# Changing a nanobody against an AbiEii/AbiGii family toxin

The starting design is a 120-residue nanobody (VHH) set against a mostly helical surface of its target, a nucleotidyl transferase of the AbiEii/AbiGii toxin family from Sphingomonadales. Every structure and binding outcome here is computed, and none is measured.

Target: MTEVPTLAVARTFWEKVTILHALHHNGKLREGMSRHYYDVLMLDQAGITNEAMGRIDLLEQVVHNKSLMFADRSASYDTAVVGTLRLSPDGATWEKLERDYGAMSEMFMAAPPKFEALMKGLAAIEGTINGR

Starting nanobody: QVQLQESGGGLVQPGGSLRLSCAASGLTFSVALMSWYRQAPGKERELVATTLTGFPFPQYADSVKGRFTISRDNAKNTVSLQMNSLKPEDTAVYYCNLYSLGSENGENYWGQGTQVTVSS

In silico complex, binder last:
Amino acid sequence: MTEVPTLAVARTFWEKVTILHALHHNGKLREGMSRHYYDVLMLDQAGITNEAMGRIDLLEQVVHNKSLMFADRSASYDTAVVGTLRLSPDGATWEKLERDYGAMSEMFMAAPPKFEALMKGLAAIEGTINGR
Amino acid sequence: QVQLQESGGGLVQPGGSLRLSCAASGLTFSVALMSWYRQAPGKERELVATTLTGFPFPQYADSVKGRFTISRDNAKNTVSLQMNSLKPEDTAVYYCNLYSLGSENGENYWGQGTQVTVSS
């Protein structure tokens, strides 16, 4: 295990988290995007949240790059900072996400978490990231 | 294109050991879950062990904890499964799996499988 793989994993974590944040604010869910919610949970279970919190500069770089490339004000990139990150979908998107996850989950693992467990895990990660 | 090649399967007596190896080629990502799954005849494919790039705490199915050990050589993109204290119920085709976390497409790759038979 090297420093380079750890850095890449922490950056990947923040890239995924900012996707979840954007989806919370704009609800622009496309088919298959539920995998990003699963990926964040898997990274957290692997212990990556703590590593990523040691590299908030990577979050800032990810947000900066996405703000320049995508110009999507509905994604609320100005609030994609520690303290105000959102990892759970808003209520209007919840059912769409659940259906997408149901369609995707059989591809991931033999026994993927149920949607409710996934959402509970993401709420806990959000609390950790935001200092709650 | 990512390709996975398993090796190391075979016939072994109960209580014996085998070491499976999975070599990955064509990788363009640095962040991936690499896993071993198995499928016995007439049963669904089940997760045996999984590891993440750069993280030292692998996950195991309860049925193999303490007997199987997954290890990874990131420089060679190889994952191995050391299987000790083998039981007849471990008989299955064992598959290597790679799930990319660094790809927007969420790419999921499977090897061809290697047969493990535990029989007296």

Numbering runs sequentially along each chain rather than by an antibody scheme. In the binder's CDR1 loop, V31 rests on target A8 and V9. In CDR2, L52 and F55 meet target I48 and G47. In CDR3, Y99 and L101 gather around target D39, while N108 hydrogen-bonds to the backbone of target M107. Framework Y37 lies against M109 in the same target loop.

## V31K and Y99R

Q: Binder V31 touches target A8 and V9, while Y99 lies against target Y38 and hydrogen-bonds to D39. What if both become positively charged?

A: Predicted binding is reduced, and the starting design remains the current lead. No reliable pose emerges. Long, charged side chains probably replace the packing poorly, even near an aspartate, though neither change is isolated.

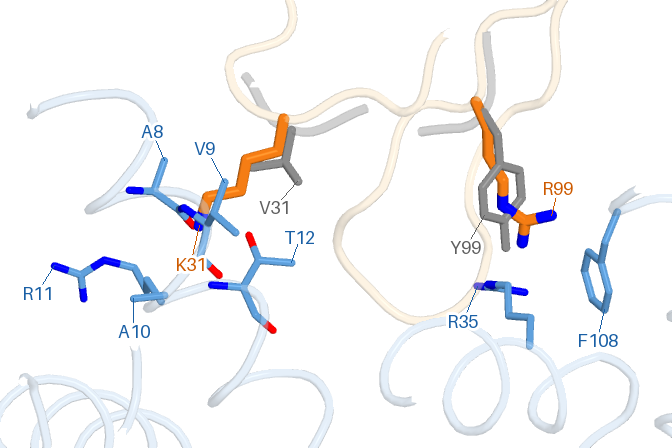
V31K and Y99R overlaid on the earlier pose near target A8, V9 and R35, with old side chains gray, new ones orange and target residues blue. Throughout, dashed lines are the polar contacts of just the one model drawn; only those that persist from model to model count as bonds in the text.

## E104Q

Q: Binder E104, in CDR3, only grazes target R35. Does removing its charge matter?

A: Predicted binding is essentially unchanged, so the change is not kept. Glutamine grazes R35 too, suggesting that the charge contributes little.

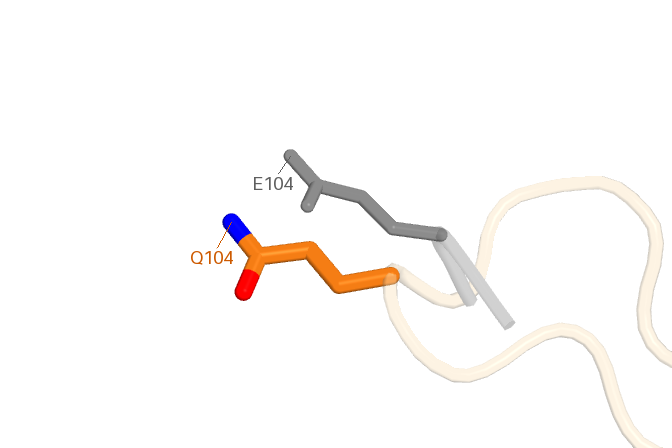
E104Q, with the old binder overlaid on the new pose.

## Y99V and L101V

Q: Binder Y99 meets target Y38 and D39. L101 touches target D39 and L43, and its backbone hydrogen-bonds to K16. How do two valines fare?

A: The candidate underperforms in silico and is dropped. Its placement is uncertain. Valine may be too short at either position, and it cannot supply tyrosine's hydrogen bond.

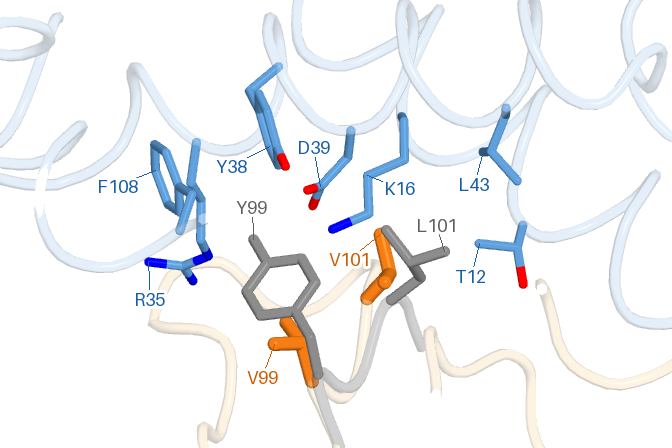
Y99V and L101V overlaid on the earlier pose near target K16, Y38, D39 and L43.

## L101N

Q: What if binder L101, against target D39 and L43, alone becomes asparagine?

A: Predicted affinity decreases, and leucine stays. The candidate finds no convincing pose, perhaps because a polar amide is a poor partner for the nonpolar L43.

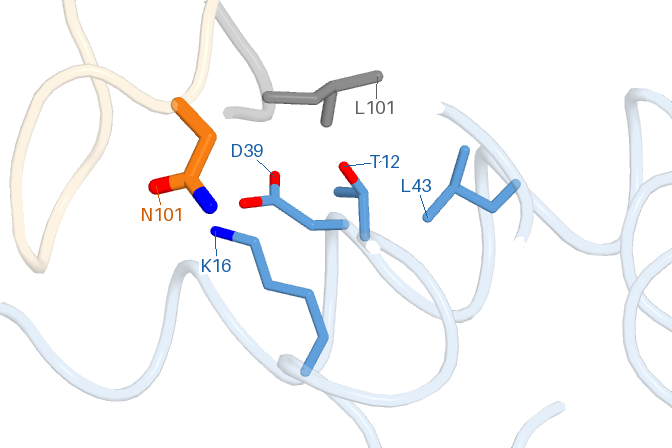
L101N overlaid on the earlier pose near target K16, D39 and L43.

## F55S

Q: Binder F55, in CDR2, leans on target G47. What does trading its ring for a small hydroxyl do?

A: Predicted affinity increases greatly, making this candidate the current lead. S55 hydrogen-bonds to the backbone of target A46. This stretch of accessible backbone plausibly suits a small polar group better than a bulky ring.

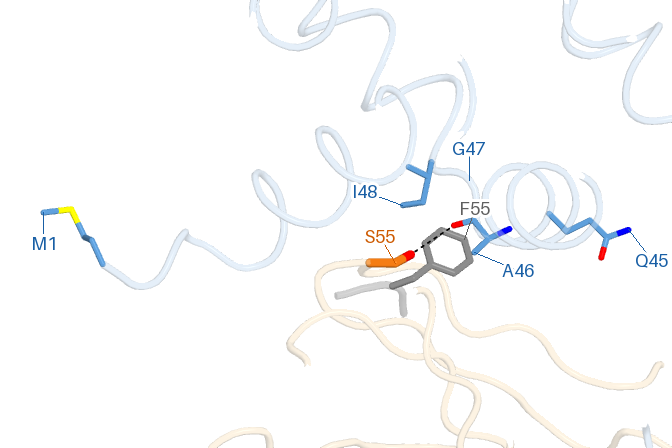
F55S beside target Q45, A46, G47 and I48.

## L33T

Q: Binder L33, in CDR1, touches target M42. How does the smaller, more polar threonine compare?

A: Predicted binding is about the same, and the current lead stands. T33 still reaches M42, which binder Y99 and L101 now also touch, possibly offsetting the lost bulk.

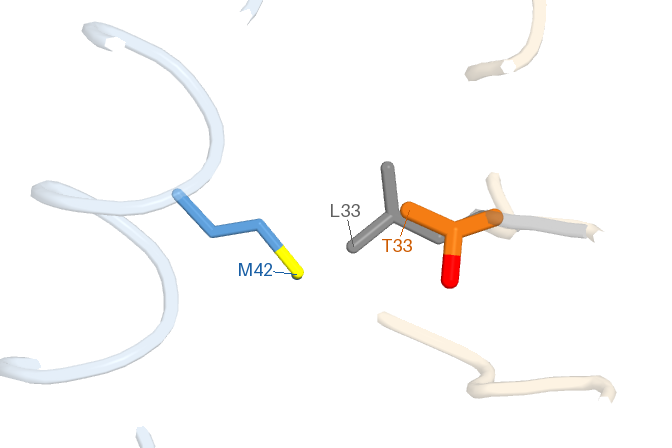
L33T beside target M42.

## T53S and E104D

Q: Binder T53, in CDR2, brushes target P5 and V9, while E104 brushes target R30 and H36. What follows from trimming both?

A: Predicted affinity holds roughly level, and neither change is kept. S53 grazes V9, D104 has no stable contact, and binder F57 now meets target G47. Both changed residues appear peripheral.

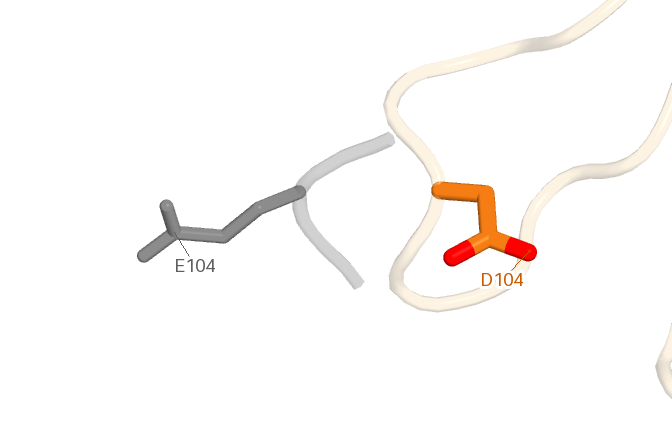
E104D, with the old binder overlaid on the new pose.

## L33F and G106S

Q: Binder L33 contacts target M42, and G106 in CDR3 skims target R35. What comes of adding a ring and a hydroxyl?

A: The candidate outperforms the current lead in silico by a wide margin and replaces it. F33 spans target M42, A46 and M109. S106 lies against R35 and hydrogen-bonds to target K16 and D39. Broader nonpolar packing and new polar bonds could both help, but their shares cannot be separated.

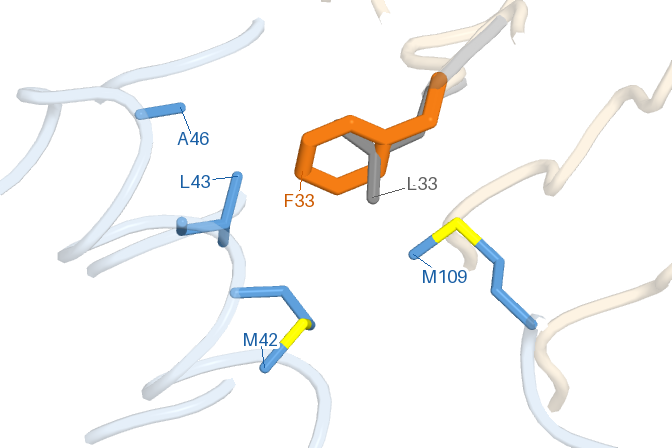
L33F among target M42, L43, A46 and M109.

## L52E

Q: Binder L52, in CDR2, sits against target L43 and I48. How does glutamate fare there?

A: Predicted binding is sharply reduced, so leucine is retained. No dependable pose remains. The likely cause is the cost of burying a charge against two hydrocarbon side chains.

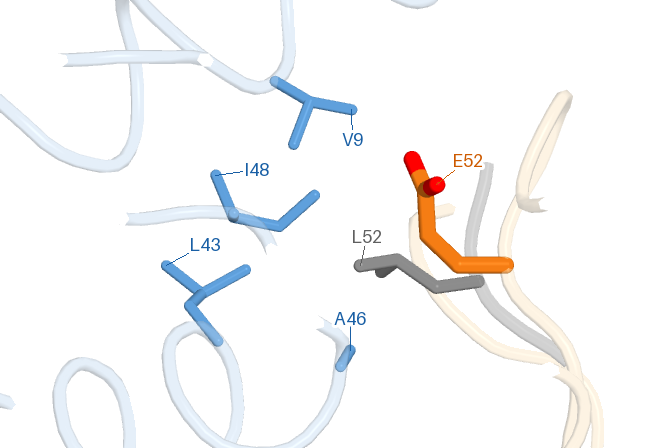
L52E overlaid on the earlier pose near target V9, L43, A46 and I48.

## A32Y and T53S

Q: Binder A32, in CDR1, has no lasting target contact, while T53 now rests on target V9. What if the first grows and the second shrinks?

A: Predicted binding is improved, and both changes carry forward. Y32 makes no consistent contact, and S53 only brushes V9. Elsewhere, binder V31 gains target T12 and binder Q59 gains target Q45, while binder F33 and Y99 lose target M109. The changed residues' own contacts do not explain the gain.

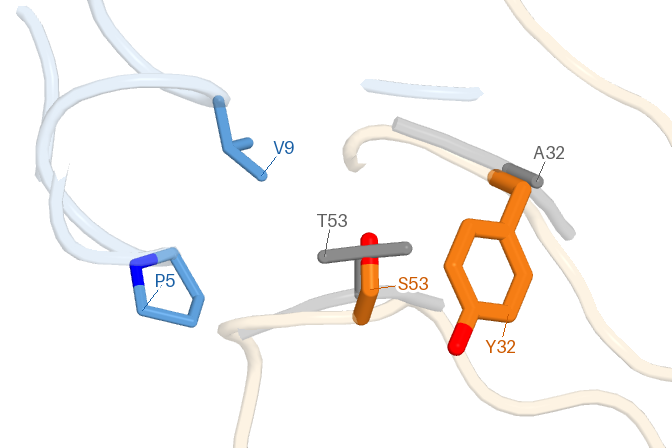
A32Y and T53S, with target P5 and V9.

## F33V and Y99F

Q: Binder F33 covers target M42, L43 and A46. Y99 touches target Y38 and F108 and hydrogen-bonds to D39. What happens without the first's ring and the second's hydroxyl?

A: Predicted affinity decreases steeply, and the current lead stays. The pose is uncertain. Reduced packing, loss of the bond to D39, or both may be responsible.

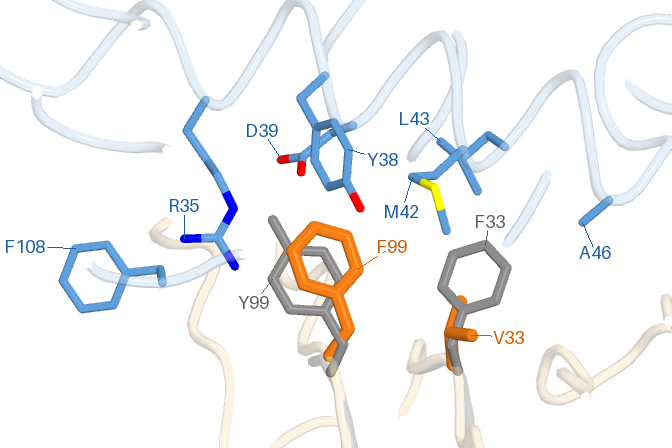
F33V and Y99F near target Y38, D39, M42, L43 and A46.

## P58T, S100A and N105T

Q: Binder P58 in CDR2 and S100 in CDR3 lack stable target contacts, and N105 just reaches target R35. What does changing all three do?

A: This candidate outperforms in silico and becomes the current lead. T105 hydrogen-bonds to R35 and, through its backbone, to target K16. Binder S103 also gains target E15. The new bonds are a plausible cause, although T58 and A100, still without stable contacts, might influence loop shape.

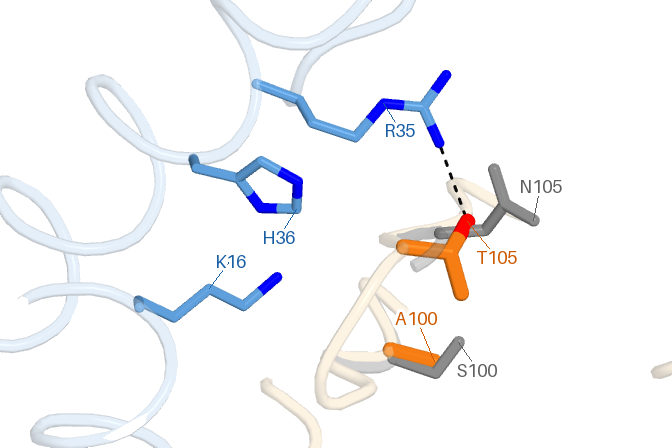
N105T and S100A, with target K16, R35 and H36.

## F33V and T105Q

Q: Binder F33 touches target M42, L43, A46 and M109, while T105 bonds to target K16 and R35. How do valine and glutamine compare?

A: Predicted binding is reduced, and both are discarded. V33 reaches only M42. Q105 keeps a bond to R35 but loses the one to K16. Either loss could account for the decline.

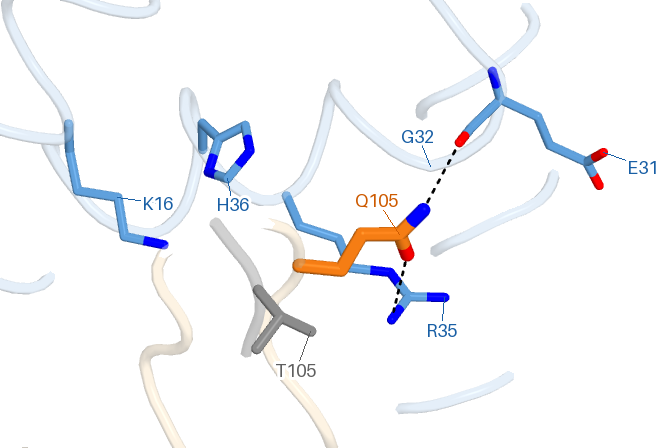
T105Q near target K16, R35 and H36.

## L52G and F57I

Q: In CDR2, binder L52 contacts target L43 and I48, and F57 contacts target A46. What do glycine and isoleucine bring?

A: The candidate underperforms badly in silico and is set aside. I57 touches target A46 and G47, but G52 holds no contact, and binder T105 loses its bond to target R35. Uncovering the nonpolar patch is a likely cause, consistent with L52E, though F57I may contribute.

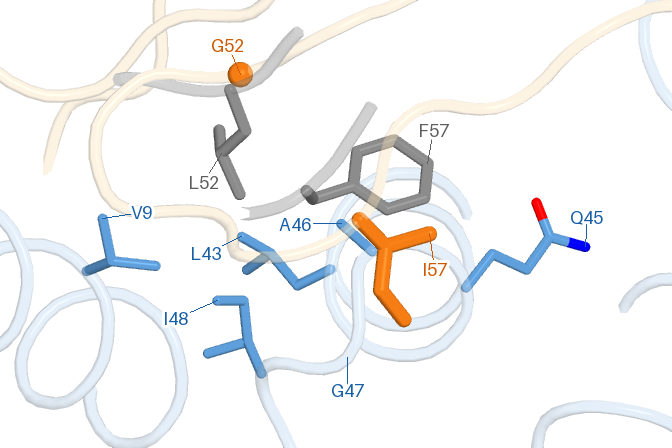
L52G and F57I near target L43, A46, G47 and I48.

## E104D

Q: Binder E104 now lightly touches target I19, H36 and K66. Does shortening it alone matter?

A: Predicted binding is effectively unchanged, and glutamate stays. D104 still skims I19 and H36, again suggesting a peripheral position.

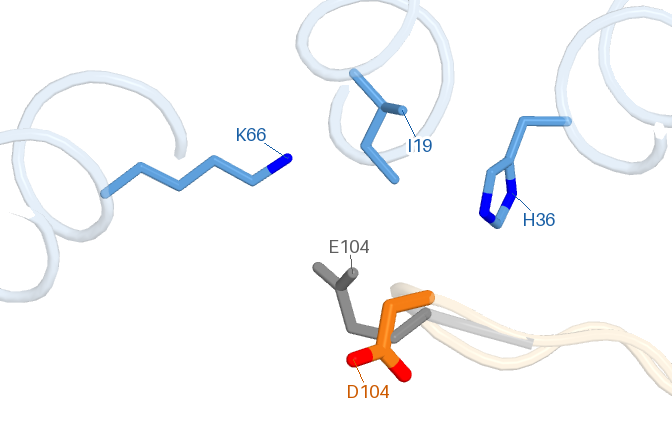
E104D with target I19, H36 and K66.

## What the predictions favor

The best design carries A32Y, L33F, T53S, F55S, P58T, S100A, N105T and G106S. It far outperforms the start in silico, with a confidently predicted interface.

Final nanobody: QVQLQESGGGLVQPGGSLRLSCAASGLTFSVYFMSWYRQAPGKERELVATTLSGSPFTQYADSVKGRFTISRDNAKNTVSLQMNSLKPEDTAVYYCNLYALGSETSENYWGQGTQVTVSS

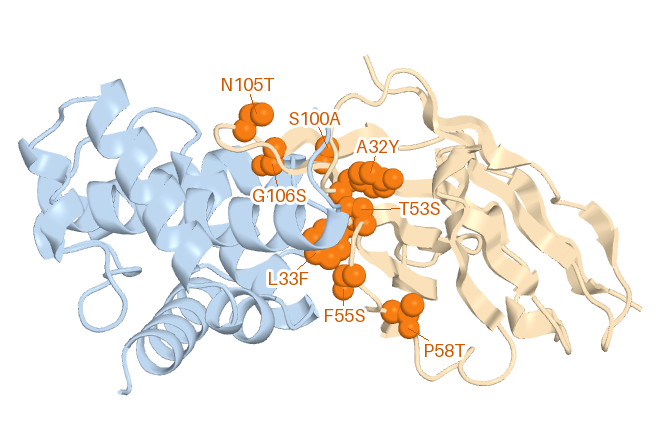
The final complex, with the target pale blue, the binder pale orange and side chains that differ from the start as orange spheres.

The predictions favor nonpolar cover for target M42, L43, A46 and I48, supplied by an aromatic ring at binder position 33 and leucines at 52 and 101. Binder V31 covers target A8, V9 and T12, while binder Y99 combines ring packing with a hydrogen bond to target D39.

Around the target's charged K16, R35 and D39, the favored designs place small hydroxyl-bearing residues at binder positions 105 and 106, though each arrives with other changes. Serine at binder position 55 is the clearest single gain. Its hydrogen bond is absent from the final interface, so shedding bulk may matter as well.

Binder position 104 tolerates the conservative changes tried. The predictions argue against a negative charge at 52 or asparagine at 101. Less certainly, because these come in pairs, they also disfavor glycine at 52, valine at 33 or 101, lysine at 31, and replacing Y99.